Student: The target is the TusA-related sulfurtransferase from Marinomonas.

Target sequence: MLPIDTTEYDVFIDALEDRCPMPLLKTKMALTKMSMNGRLCIVASDEGSMKDIPRYIEMSEYIMEQSQIIDGVYMFVIRKGDV

Starting nanobody: EVQLLESGGGLVQAGDSLRLSCAASGRTSSIAVMGWFRQAPGKEREFVAAIIWRDGSTYYADSVKGRFTISRDNAKNTVYLQMNSLKPEDTAIYYCAADTFAFLALLENEEWYDYWGQGTQVTVSS

Backbone model:
Amino acid sequence: MLPIDTTEYDVFIDALEDRCPMPLLKTKMALTKMSMNGRLCIVASDEGSMKDIPRYIEMSEYIMEQSQIIDGVYMFVIRKGDV
Amino acid sequence: EVQLLESGGGLVQAGDSLRLSCAASGRTSSIAVMGWFRQAPGKEREFVAAIIWRDGSTYYADSVKGRFTISRDNAKNTVYLQMNSLKPEDTAIYYCAADTFAFLALLENEEWYDYWGQGTQVTVSS
Repeated sequence: MLPIDTTEYDVFIDALEDRCPMPLLKTKMALTKMSMNGRLCIVASDEGSMKDIPRYIEMSEYIMEQSQIIDGVYMFVIRKGDV
Repeated sequence: EVQLLESGGGLVQAGDSLRLSCAASGRTSSIAVMGWFRQAPGKEREFVAAIIWRDGSTYYADSVKGRFTISRDNAKNTVYLQMNSLKPEDTAIYYCAADTFAFLALLENEEWYDYWGQGTQVTVSS
């Protein structure tokens, strides 16, 4: 069970049933289309996503606001641009 | 932004060679990967080749390996696709694509690439 209030985010991605590299692809596609200063939340269970998504964000202009594990689920909150 | 312009397409005979060019303009310093895709009549667009800008590493679809060579000219921000031993099944519109981030697991996935050229027709007659 995920105690996440999805209404806090401009985009929410449920990638719990996706395998690498699909969570990363979904993240990139959403950030590309998202408004500046918007916030994306993605949840995933694939262990590869723990590495791929943070690495992509670190090399990008996006900002990782949260990166955590809740009940075996990886949660990332990413902001597009400066606030 | 990045703009891509293909050239070099045409009509050739089976067994001939042809070289495609893709010139990049705009914010070209941000390019991390460039590649070629193709779409034959009645088929889905498919990966052909990609080159990683930073180290020059190249990747090919199995159907073209050994016959096609992707290369680059860093000074001109241009990639080339040398196509040798052409077959009728190579007939397609060839698209140049680029992105600002290279991720090896997604090099063959067209959805990864943000920038696209208009395409150039290659027709190989038997």

Tutor: Every structure and binding effect here is a computational prediction, not a measurement.

Student: With positions numbered sequentially along each chain, the first design has three CDR3 mutations: F to W at position 101, W to F at 112 and D to N at 114. What happens?

Tutor: Predicted affinity decreases sharply. Originally, the binder's F101 rests on target Y56 and M59, its W112 on target L24, L25, K28 and Y56, and its D114 forms a salt bridge with target K28. The variant has no reliable pose, and no single mutation can be blamed.

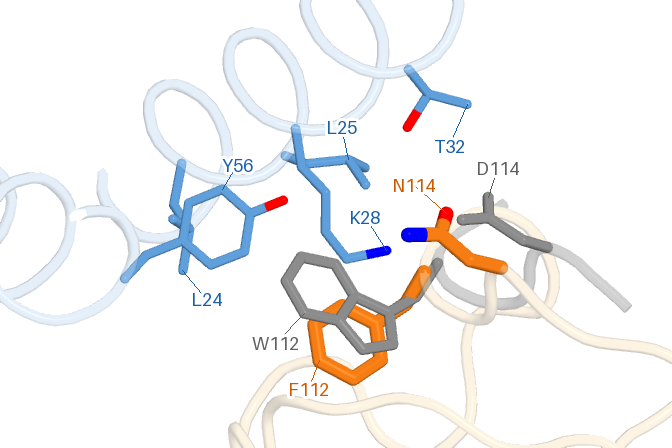
W to F at 112 and D to N at 114, with old side chains gray, new ones orange, and target residues, including K28 and Y56, blue. These views use one predicted model apiece and draw its polar contacts as dashes; some don't hold up in repeat predictions, and the text doesn't count them.

Student: What about E to G at position 111, in CDR3?

Tutor: The predicted effect is neutral, so the starting nanobody remains the running best. Glutamate lies against target L25 and M29, while glycine only grazes them, suggesting that this packing adds little.

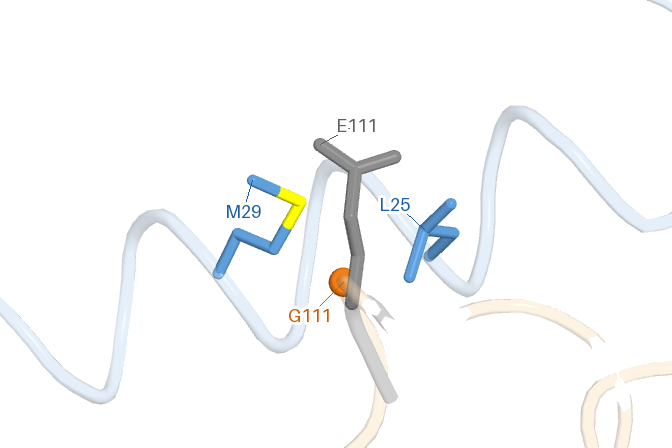
E to G at 111, beside target L25 and M29.

Student: And F to Y at position 103, L to F at 106 and W to I at 112, all in CDR3?

Tutor: The predicted effect is strongly negative. Binder F103 normally meets target L24 and D52, and binder L106 meets target P21 and L25. Changing both along with W112 leaves no dependable pose, perhaps because the hydrophobic surfaces no longer match.

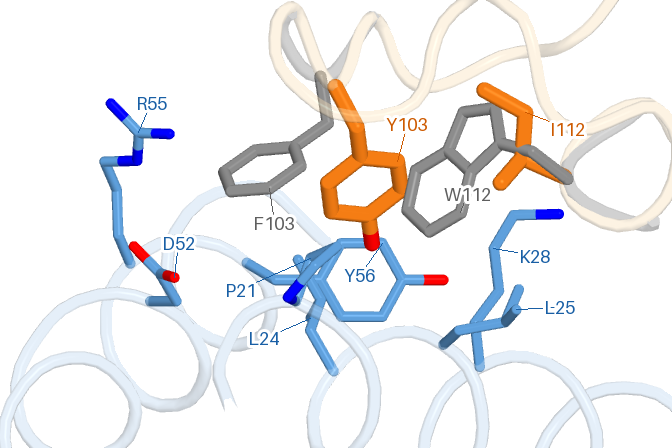
F to Y at 103 and W to I at 112, overlaid on the earlier pose near target L24, K28, D52 and Y56.

Student: How does E to V at position 111 fare?

Tutor: Predicted affinity decreases, and the binder cannot be placed confidently. Since glycine is tolerated, losing glutamate is an unlikely cause; branched valine may suit the loop poorly here.

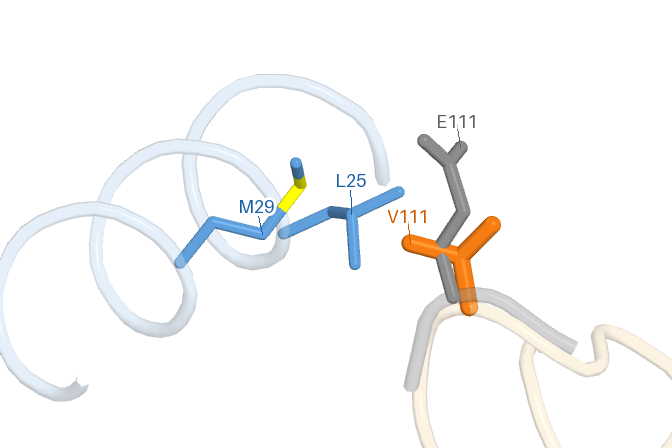
E to V at 111, near target L25 and M29.

Student: What does F to W at position 103 do?

Tutor: Predicted affinity increases, making this the running best. Tryptophan keeps phenylalanine's contacts with target L24 and D52 and also reaches R55 and Y56. Its larger ring system probably covers more of this helical surface.

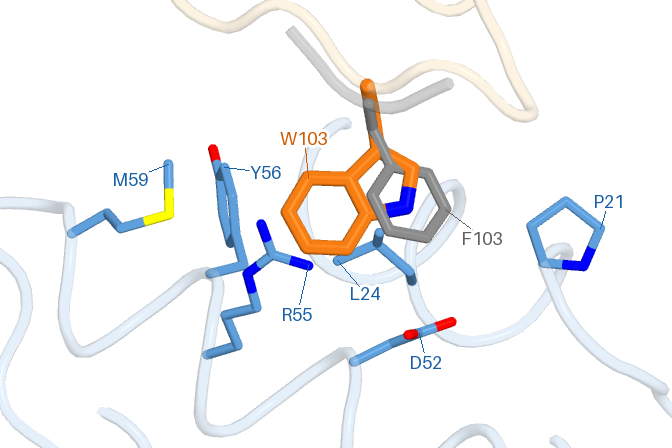
F to W at 103, with target L24, D52, R55 and Y56.

Student: With W103 in place, what comes of E to G at position 111?

Tutor: Predicted affinity is essentially unchanged, and the mutation is left out. Glycine gives up glutamate's packing against target L25, while binder L106 picks up target L24.

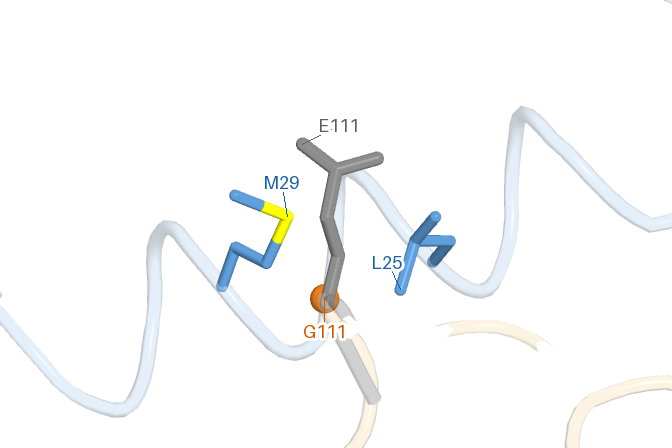
E to G at 111, facing target L25 and M29.

Student: And T to R at position 100, in CDR3?

Tutor: The predicted effect is positive, so R100 joins W103 in the running best. Threonine has no stable target contact, whereas the long, positively charged arginine forms a salt bridge with target E61, a plausible source of the gain.

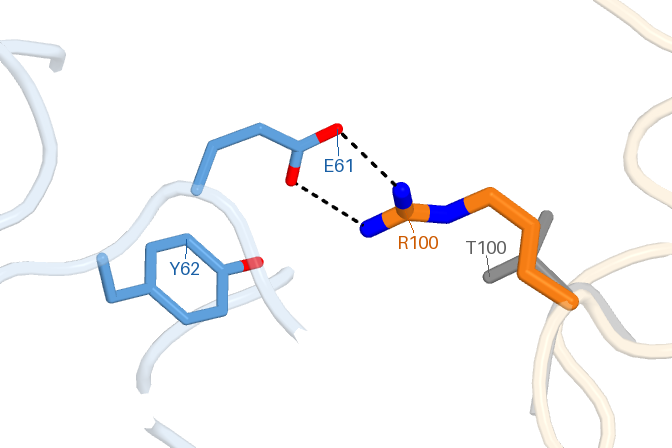
T to R at 100, near target E61 and Y62.

Student: What about N to H at position 109, further along CDR3?

Tutor: Predicted affinity holds level, so asparagine stays. Histidine settles against target L25, which asparagine only brushes, and binder L106 gains target L24. Extra contact does not always bring a benefit.

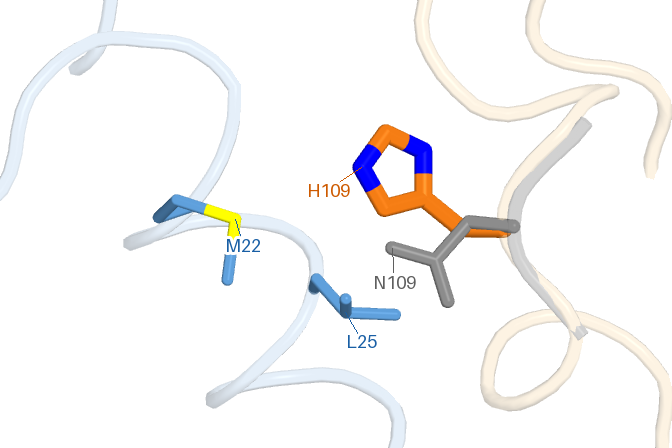
N to H at 109, beside target M22 and L25.

Student: How does W to L at position 112 turn out?

Tutor: Predicted affinity decreases steeply. Tryptophan lies against target L24, K28 and Y56, with a backbone hydrogen bond to K28; leucine yields no trustworthy pose. All three designs replacing W112 fare badly, and this one isolates it, suggesting that a smaller hydrophobic group cannot fill its place.

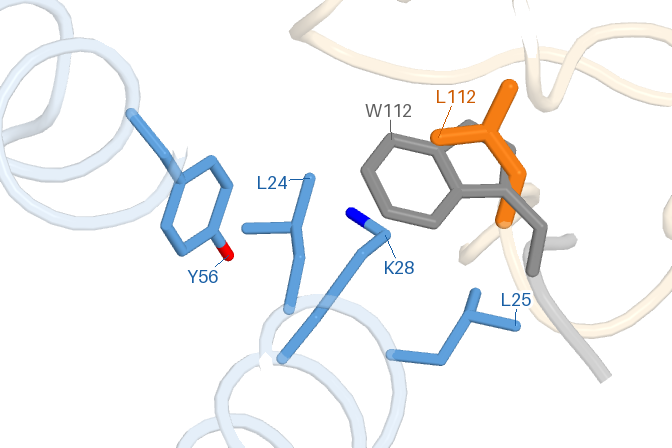
W to L at 112, among target L24, L25, K28 and Y56.

Student: And N to V at position 109?

Tutor: The predicted effect is negligible, and valine is not kept. Like asparagine, it merely skims target L25. Elsewhere, binder D114 gains packing and a hydrogen bond with target T32, while binder A105 loses its packing against target P21.

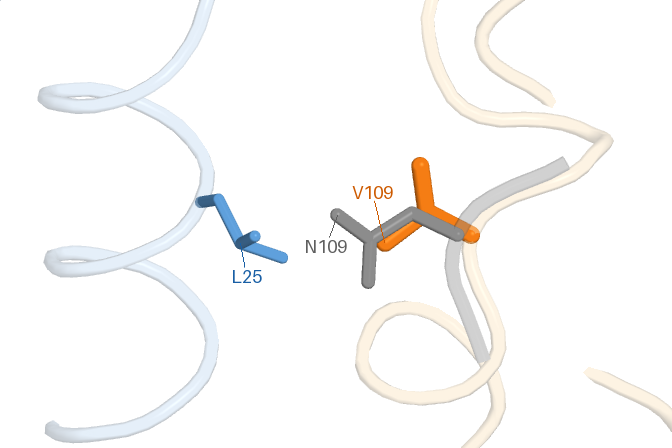
N to V at 109, next to target L25.

Student: What follows from L to Y at position 106?

Tutor: A large negative effect is predicted. Leucine fits against the nonpolar target residues P21 and L25, but tyrosine leaves the pose unresolved. Its rigid ring and polar hydroxyl may be hard to accommodate there.

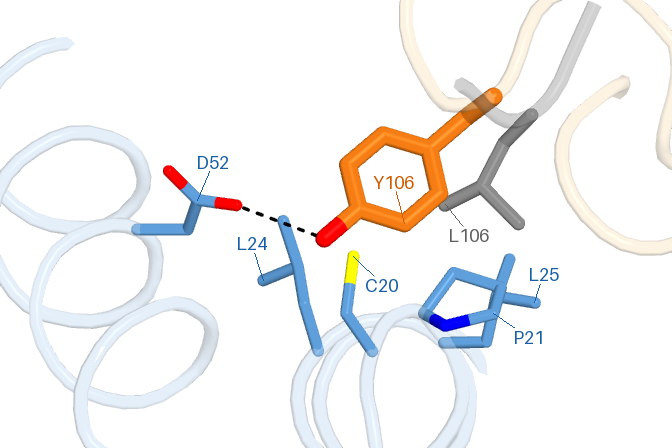
L to Y at 106, with target P21, L24 and L25.

Student: Suppose a design combines R to S at position 54, in CDR2, with L to P at 104 and E to G at 111, in CDR3?

Tutor: Predicted affinity increases, and all three enter the running best. Positions 54 and 104 make no lasting target contact before or after, and glycine again loosens contact with target L25 and M29. However, binder W103 gains target M59, binder L106 gains target L24, and binder D114 hydrogen-bonds to target T32. Proline restricts the backbone and might steady the loop, but no mutation can be credited individually, and G111 alone is neutral in earlier designs.

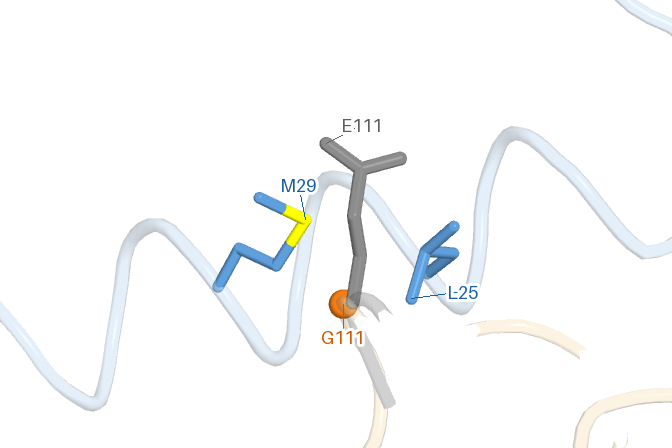
E to G at 111, alongside target L25 and M29.

Student: From there, what does A to Q at position 105, in CDR3, do?

Tutor: Predicted affinity hardly moves, so alanine remains. Both residues only graze target P21; the longer polar side chain finds no new partner.

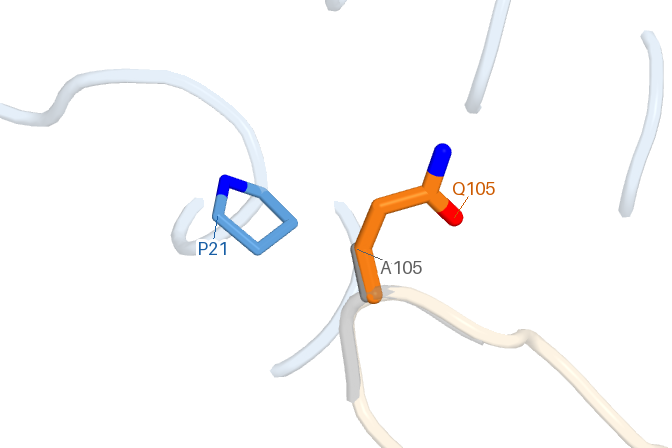
A to Q at 105, near target P21.

Student: And N to H at position 109 in this background?

Tutor: Again the predicted effect is neutral, and asparagine stays. It now rests against target L25 itself, and histidine simply reproduces that contact.

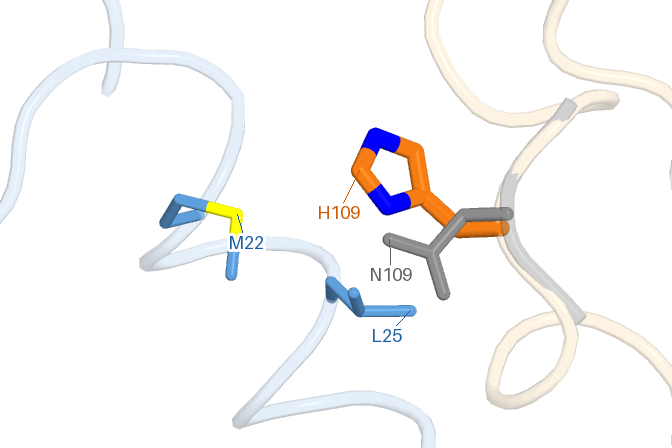
N to H at 109, with target M22 and L25.

Student: What about A to G at position 32, in CDR1?

Tutor: There is no appreciable change in predicted affinity, and the running best stands. Neither residue steadily touches the target, so removing the methyl group presumably costs the interface little.

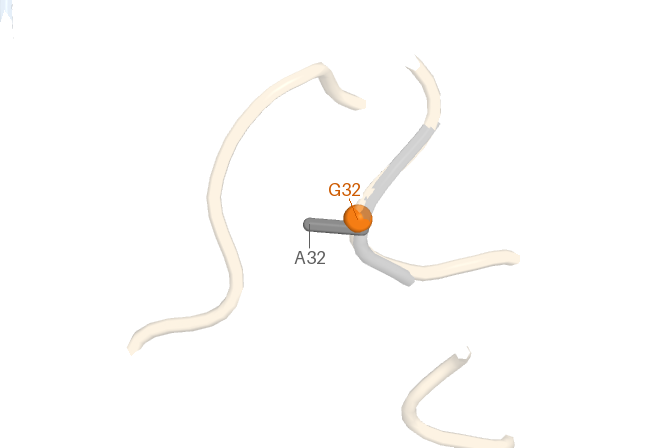
A to G at 32, with no target residue close enough to draw.

Student: How does L to I at position 106 compare?

Tutor: The predicted effect is negative. Isoleucine touches the same target residues, P21, L24 and L25, so its own contacts do not explain this. Binder D114 loses its hydrogen bond to target T32, hinting that branching nearer the backbone shifts the fit.

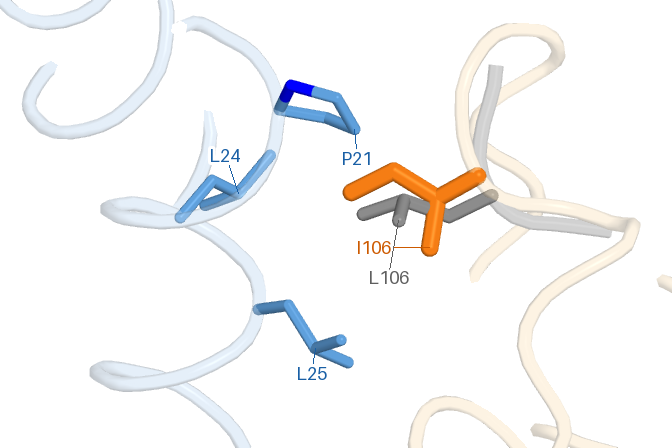
L to I at 106, against target P21, L24 and L25.

Student: And F to Y at position 101, W to Y at 103 and A to L at 105?

Tutor: Predicted affinity decreases. Binder Y101 keeps phenylalanine's contacts with target Y56, M59 and S60, and binder L105 engages target P21 more fully. Binder Y103 retains target L24 and D52, adding a hydrogen bond to the latter, but loses R55, Y56 and M59. That lost coverage may be responsible, though the three effects cannot be separated.

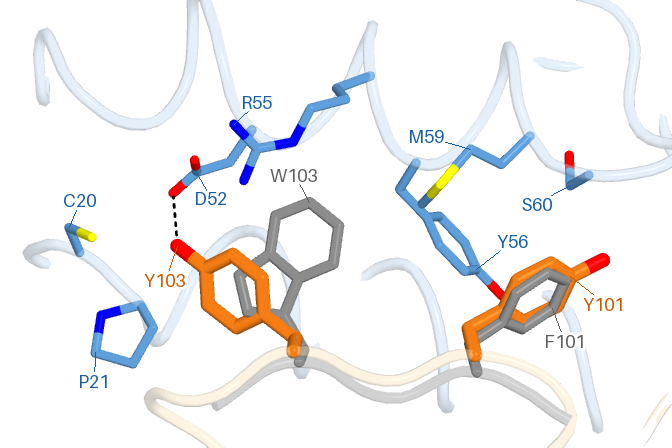
W to Y at 103 and F to Y at 101, near target D52, R55, Y56, M59 and S60.

Student: Which design is best overall?

Tutor: The one carrying R to S at position 54, T to R at 100, F to W at 103, L to P at 104 and E to G at 111. Its predicted affinity is far above the starting nanobody's, with moderate confidence in the modelled interface.

Its sequence: EVQLLESGGGLVQAGDSLRLSCAASGRTSSIAVMGWFRQAPGKEREFVAAIIWSDGSTYYADSVKGRFTISRDNAKNTVYLQMNSLKPEDTAIYYCAADRFAWPALLENEGWYDYWGQGTQVTVSS

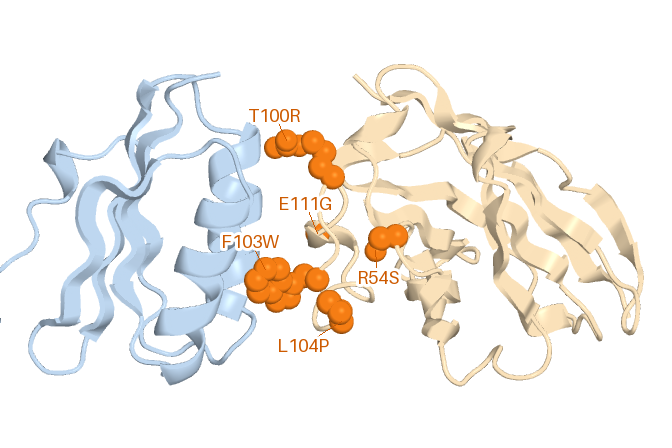
The whole final complex, target pale blue and binder pale orange, with side chains that differ from the start as orange spheres.

Student: So what does this target want from a binder?

Tutor: The predictions favor a CDR3 that lays hydrophobic side chains across a largely helical surface. That means tryptophan at 112 against target L24, L25, K28 and Y56; tryptophan at 103 spanning target L24, D52, R55, Y56 and M59; and leucine at 106 on target P21, L24 and L25.

The binder's aromatic F101 covers target Y56, M59 and S60, and its acidic D99 and D114 pair with target K28, although none is tested alone. Arginine is favored at 100, but its salt bridge to target E61 is not among the final contacts.

Binder positions 32, 105 and 109 tolerate the single mutations tried, without gain. The predictions argue against shrinking either tryptophan, replacing L106 with tyrosine or even isoleucine, and putting valine at 111.